# Shaping a minibinder for a Campylobacter lytic transglycosylase

The target was the catalytic portion of a Campylobacter lytic transglycosylase, a type of enzyme that cuts the bacterial cell wall. Its binding site was mostly helical, with hydrophobic side chains flanked by lysines and loops.

Target sequence: MKYAHKVLIALFFISNAYCSETFFEKYGKKYDVPPQILWAIAKQESNFNPKAINRNKNGSIDIGLMQVNSIHLDSLSKFGIQTKHLFDPEVSIDVGARILSKCFKKHGLNYKGLNCYNGRIDNNTYYKKVIVHIKKRLAKTIKLVKN

The starting binder had 78 residues, with two helices joined by an acidic loop: MTKAERKALRKELKRAMKLVDEVSEIFEARRVDPGEEDGTEDGEAFHRDLTETVDSSMDILQDELQAVYDAEAADDDD

All structures and binding effects here were computed, and would need experiments to confirm them. Each candidate was made from the best design so far and compared with it, and only improvements were carried forward. Mutations came in pairs, so neither could be judged alone.

## 1. Positions 8 and 61

With alanine 8 to serine and leucine 61 to phenylalanine, predicted affinity was essentially unchanged, and the starting design stayed. Position 8, in the first helix, hardly met the target either way. In the second helix, Phe61 extended leucine's contact with the target's Ile142 to Leu138 and Thr141. However, the binder's Ser57 lost its packing, perhaps cancelling the gain.

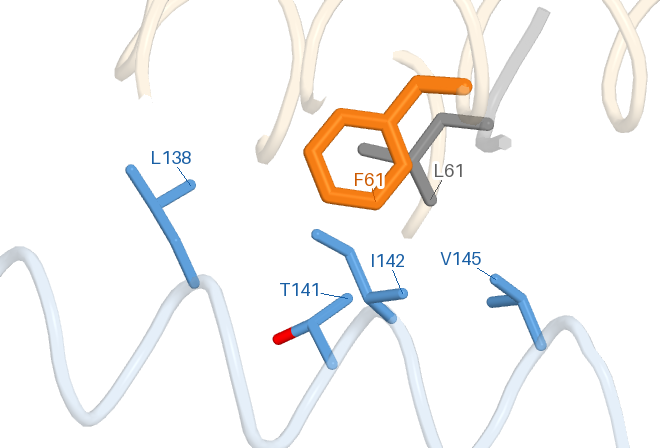
Leucine 61 to phenylalanine beside target Leu138, Thr141, Ile142 and Val145, with the old side chain gray, the new one orange and the target blue. Throughout, dashed lines are the polar contacts of just the one model drawn; the description keeps to bonds found in a majority of the models.

## 2. Positions 20 and 49

Valine 20 to threonine and aspartate 49 to glycine sent computed binding sharply down. Val20 had rested on the target's Leu138, and Asp49 had formed a salt bridge with its Lys135. No reliable complex emerged, but a hydroxyl may suit that greasy spot poorly, and glycine both removes the charge and tends to destabilize helices.

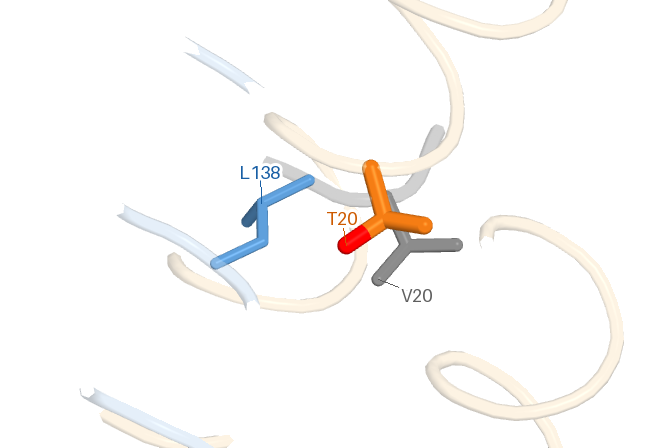
Valine 20 to threonine beside target Leu138.

## 3. Positions 19 and 27

The candidate with leucine 19 to lysine and phenylalanine 27 to tyrosine was predicted to bind more weakly. In the first helix, Leu19 had touched the target's Gln36, Ile134 and Leu138, and Phe27 its Ile131. The new arrangement was uncertain, though both mutations brought polar groups to largely hydrophobic surroundings.

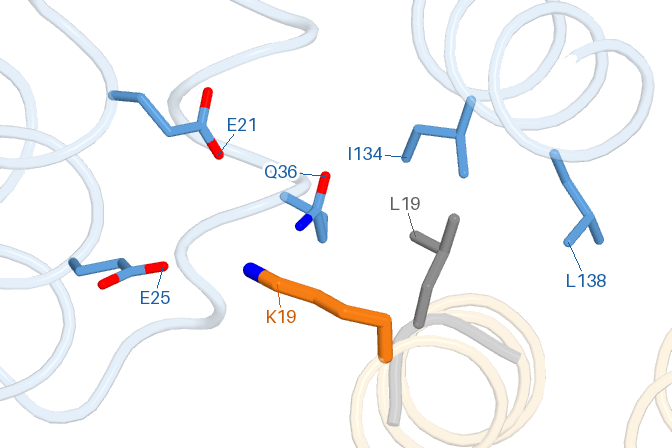
Leucine 19 to lysine, overlaid on the earlier pose, near target Gln36, Ile134 and Leu138.

## 4. Positions 27 and 47

Phenylalanine 27 to leucine with histidine 47 to valine was expected to hurt. Phe27 had lain against the target's Ile131, while His47 only grazed its Tyr127. The binder could not be placed with confidence, so the idea that leucine filled the ring's space less well remained a guess.

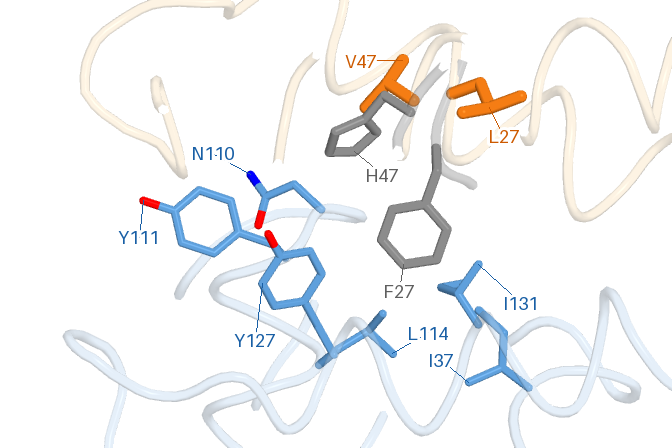
Phenylalanine 27 to leucine and histidine 47 to valine near target Tyr111, Tyr127 and Ile131.

## 5. Positions 12 and 27

Predicted affinity decreased greatly with glutamate 12 to methionine and phenylalanine 27 to threonine. The original side chains had contacted the target's Ile14 and Ile131, respectively. Again there was no dependable pose. Small, polar threonine was plausibly a poor substitute for a broad hydrophobic ring.

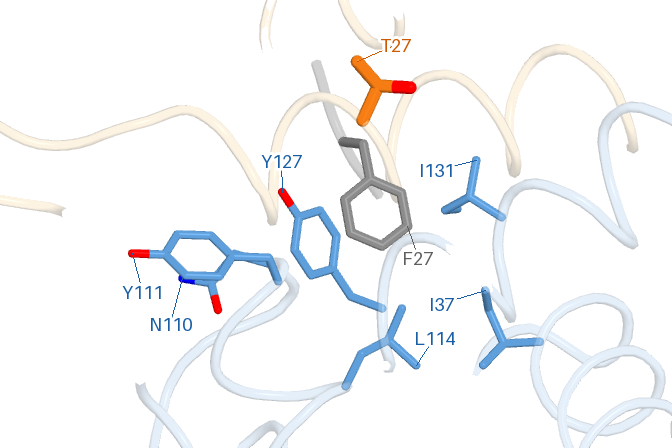
Phenylalanine 27 to threonine, overlaid on the earlier pose, near target Leu114, Tyr127 and Ile131.

## 6. Positions 43 and 57

Glycine 43 to serine and serine 57 to tyrosine gave what was expected to be a stronger binder, now the best design so far. Both sat in the second helix. Where glycine had only brushed the target's Lys128, Ser43 made a hydrogen bond. Tyr57 kept serine's contacts with target Leu138 and Ile142 and added Ala139, probably covering more hydrophobic surface. The binder's His47 also gained a hydrogen bond to target Tyr127.

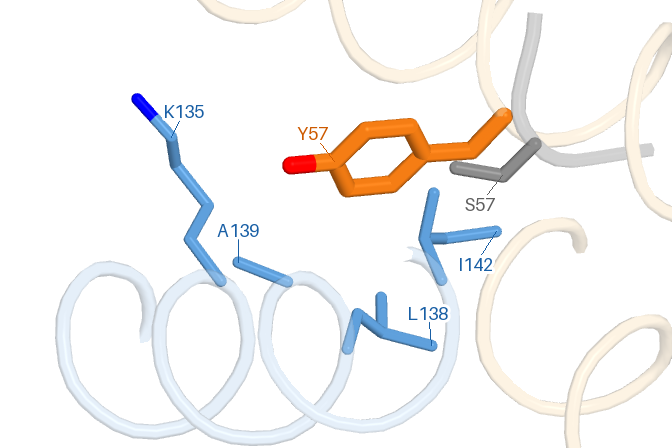
Serine 57 to tyrosine beside target Lys135, Leu138, Ala139 and Ile142.

## 7. Positions 30 and 62

After arginine 30 to methionine and glutamine 62 to glutamate, computed binding went up substantially, and both were kept. Arg30, late in the first helix, had made no lasting contact. Met30 nestled among the target's Asn110, Tyr111, Leu114 and Ile131, a mostly hydrophobic cluster likely to suit a flexible, uncharged chain. Position 62 stayed out of steady contact, which pointed to methionine without proving it. The binder also shifted, and its Glu22 gained a hydrogen bond to target Gln36.

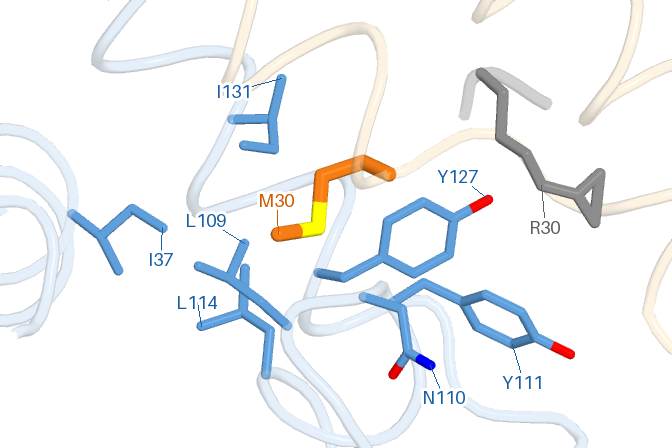
Arginine 30 to methionine, with the old binder overlaid on the new pose, near target Asn110, Tyr111, Leu114 and Ile131.

## 8. Positions 38 and 50

Aspartate 38 to asparagine and leucine 50 to phenylalanine decreased predicted affinity. In the loop, Asp38 had hydrogen-bonded to the backbone of target Asn123, despite lying near the like-charged Asp122 there. Asn38 escaped that repulsion but lost the bond, keeping only the contact with target Tyr111. Phe50 met the same target residues as leucine, Ile131 and Lys135, so a loosened loop seemed the likelier cause.

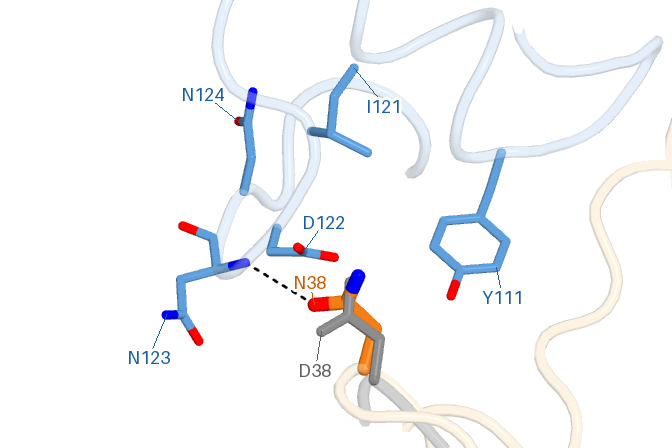
Aspartate 38 to asparagine near target Tyr111, Asp122 and Asn123.

## 9. Positions 60 and 61

With isoleucine 60 to glutamine and leucine 61 to isoleucine, the candidate was predicted to bind more tightly and became the best design so far. The local contacts did not explain this: position 60 eased away from the target's Lys146, and position 61 from its Ile142 and Val145. Any benefit may have arisen elsewhere, as the binder's Asp38 gained a hydrogen bond to target Tyr127 and a backbone-to-backbone one with Asn123, although other loop bonds were lost.

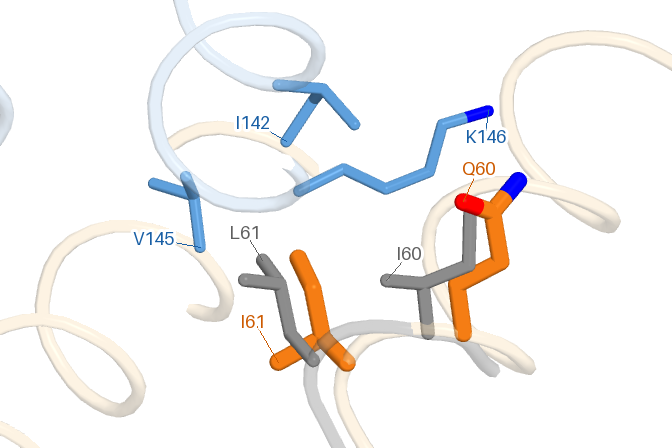
Isoleucine 60 to glutamine and leucine 61 to isoleucine near target Ile142, Val145 and Lys146.

## 10. Positions 29 and 32

Computed binding went down with alanine 29 to asparagine and valine 32 to aspartate. These positions, where the first helix met the loop, still touched the target's Leu109 and Tyr111, respectively. Polar groups probably suited those partners less well, and the binder's Asp38 lost both its hydrogen bonds.

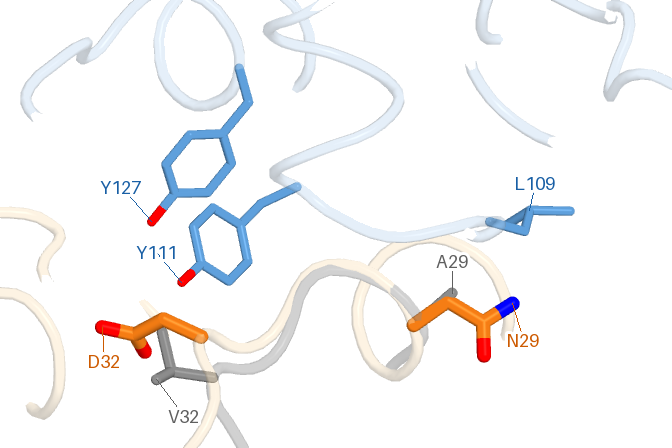
Alanine 29 to asparagine and valine 32 to aspartate near target Leu109, Tyr111 and Tyr127.

## 11. Positions 12 and 36

Glutamate 12 to aspartate plus glutamate 36 to proline was expected to hurt badly. Glu12 had lain along the target's Ala10, Leu11 and Ile14, contacts the shorter aspartate lost. Pro36 rested on target Tyr111 but gave up glutamate's salt bridge to Lys112. Its rigidity may also have disturbed the loop.

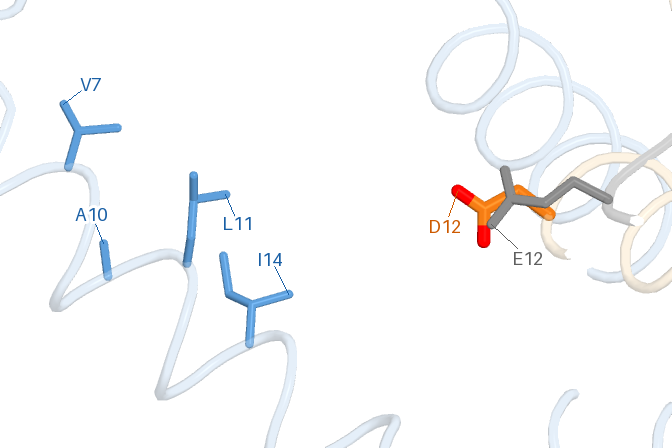
Glutamate 12 to aspartate near target Ala10, Leu11 and Ile14.

## 12. Positions 16 and 27

The candidate carrying alanine 16 to leucine and phenylalanine 27 to isoleucine was expected to be a weaker binder. Leu16 reached the target's Ile142 and Val145, where alanine had only skimmed Ile142. But Phe27 had spanned target Ile131, Ile134 and Lys135, and Ile27 scarcely reached Ile131. That central loss apparently outweighed the added packing.

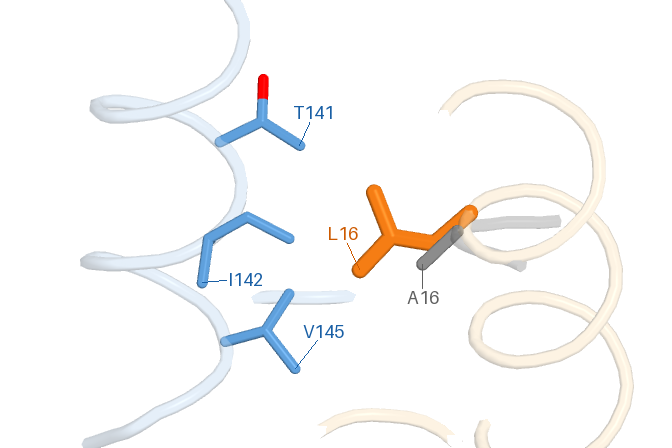
Alanine 16 to leucine beside target Thr141, Ile142 and Val145.

## 13. Positions 36 and 46

Glutamate 36 to lysine and phenylalanine 46 to threonine brought a large decrease in predicted affinity. Neither new residue held a contact. The charge reversal removed the salt bridge to the target's Lys112, while threonine was presumably too small to replace a ring that had covered target Lys128, Ile131 and Val132.

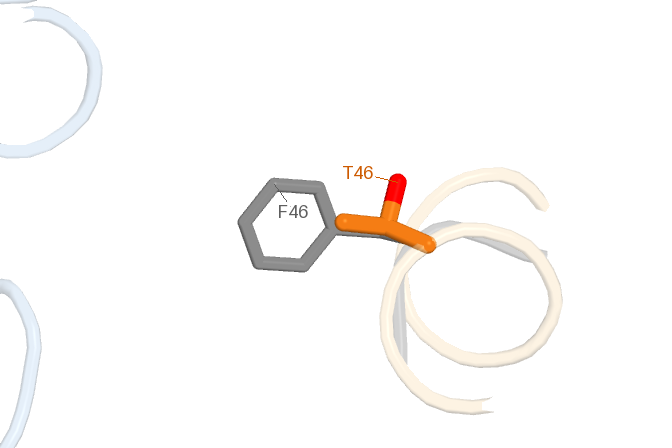
Phenylalanine 46 to threonine, with the old binder overlaid on the new pose and no target residue close enough to draw.

## 14. Positions 26 and 46

With isoleucine 26 to leucine and phenylalanine 46 to tryptophan, the design was predicted to bind far more weakly. Leu26 kept the target's Pro34 and Ile37 but traded Gln36 for Leu109. Trp46, though larger, retained only target Ile131. The binder shifted and its Met30 lost both target tyrosines, suggesting that shape mattered as well as hydrophobicity.

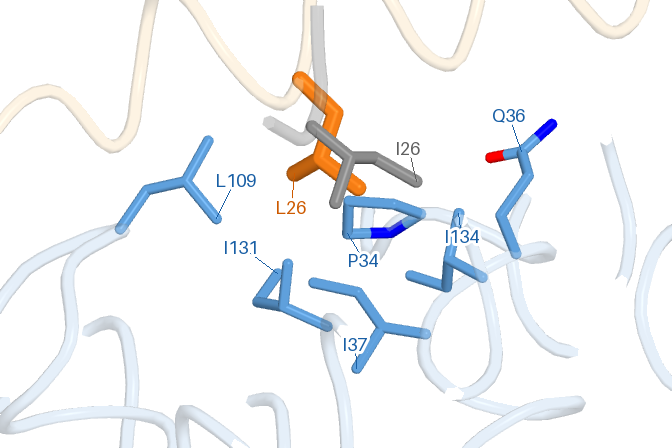
Isoleucine 26 to leucine near target Pro34, Gln36, Ile37 and Leu109.

## 15. Positions 36 and 37

For glutamate 36 to alanine and glutamate 37 to aspartate, computed binding went down. Alanine could not maintain the salt bridge to the target's Lys112, while position 37 made only glancing contact before and after. The binder's Met30 also left target Tyr111 and Tyr127, so the loop may have helped seat the first helix.

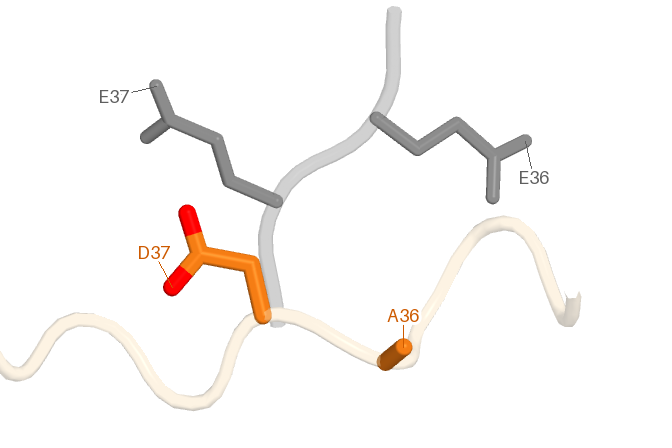
Glutamate 36 to alanine and glutamate 37 to aspartate, with the old binder overlaid on the new pose and no target residue close enough to draw.

## 16. Positions 38 and 49

Aspartate 38 to glutamine with aspartate 49 to tryptophan was expected to make a much weaker binder. Gln38 lost aspartate's hydrogen bonds to the target's Asn123 and Tyr127. Trp49 exchanged the salt bridge with target Lys135 for packing on Tyr127, Lys128 and Ile131, and the pose moved. The added bulk apparently could not replace those polar anchors.

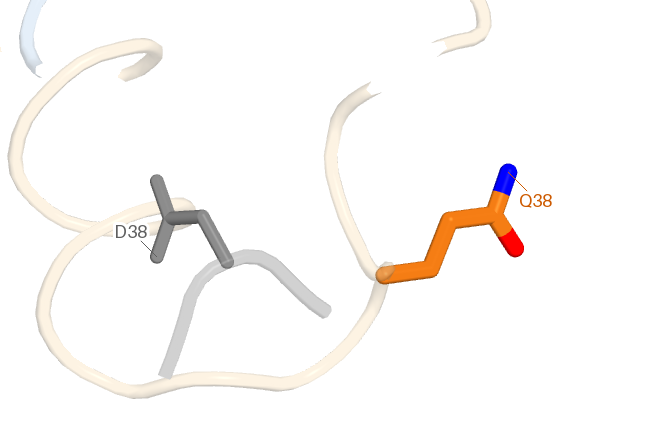
Aspartate 38 to glutamine, with the old binder overlaid on the new pose and no target residue close enough to draw.

## 17. Positions 26 and 36

Predicted affinity decreased steeply after isoleucine 26 to lysine and glutamate 36 to leucine. Ile26 had fitted against the target's Pro34, Gln36 and Ile37, and Glu36 had paired with its Lys112. No trustworthy complex was found, but the mutations plausibly put a charge on a hydrophobic patch while removing a useful one.

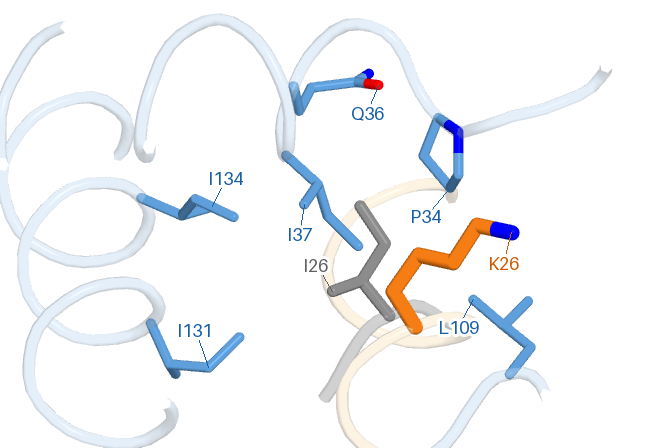
Isoleucine 26 to lysine, overlaid on the earlier pose, near target Pro34, Gln36 and Ile37.

## 18. Positions 37 and 60

Glutamate 37 to isoleucine and glutamine 60 to arginine were expected to hurt considerably. Glu37 had only grazed the target's Tyr111 and Asp122, and Gln60 its Lys146. Neither replacement made steady contact, and the binder shifted. Such slight contacts explained little, though the added net positive charge may have suited this lysine-rich surface poorly.

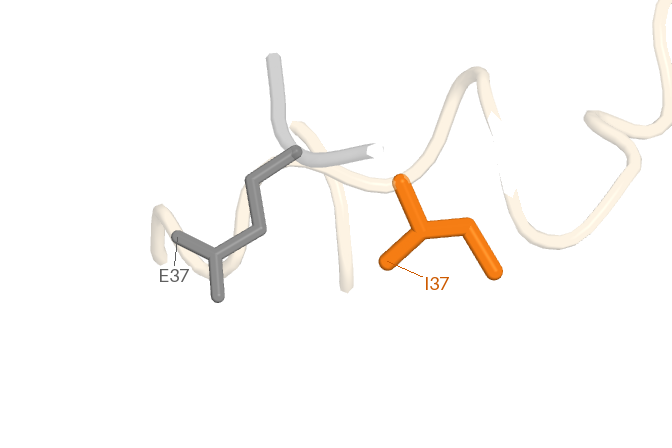
Glutamate 37 to isoleucine, with the old binder overlaid on the new pose and no target residue close enough to draw.

## What this target wanted

The best design overall was candidate 9, carrying Met30, Ser43, Tyr57, Gln60, Ile61 and Glu62. It was predicted to bind far more tightly than the start, with a confidently modelled interface.

Final sequence: MTKAERKALRKELKRAMKLVDEVSEIFEAMRVDPGEEDGTEDSEAFHRDLTETVDSYMDQIEDELQAVYDAEAADDDD

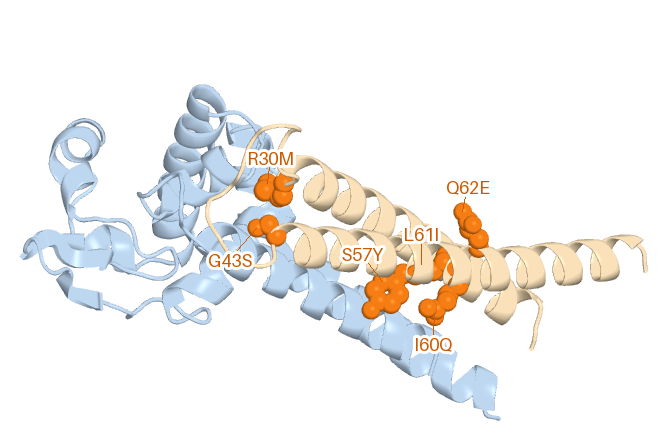
The final complex, with the target pale blue, the binder pale orange and side chains differing from the start as orange spheres.

The predictions favored a well-fitted hydrophobic center. The binder's Phe27, Phe46 and Leu50 gathered around target Ile131, and its Met30 reached Tyr111, Leu114 and Tyr127. The binder's Leu19, Val23 and Tyr57 covered target Leu138, while its Ile26 lay against Pro34 and Ile37.

Around that center, they favored acids on the binder: Glu36 facing target Lys112, Asp49 facing Lys135, and Asp38 bonding to Asn123 and Tyr127. A small hydroxyl-bearing residue at binder position 43 supplied a hydrogen bond to target Lys128.

With the caution that mutations were always paired, the predictions argued against replacing either phenylalanine, putting polar groups on the binder's hydrophobic contacts, shortening its Glu12, or removing the acids at positions 36, 38 and 49.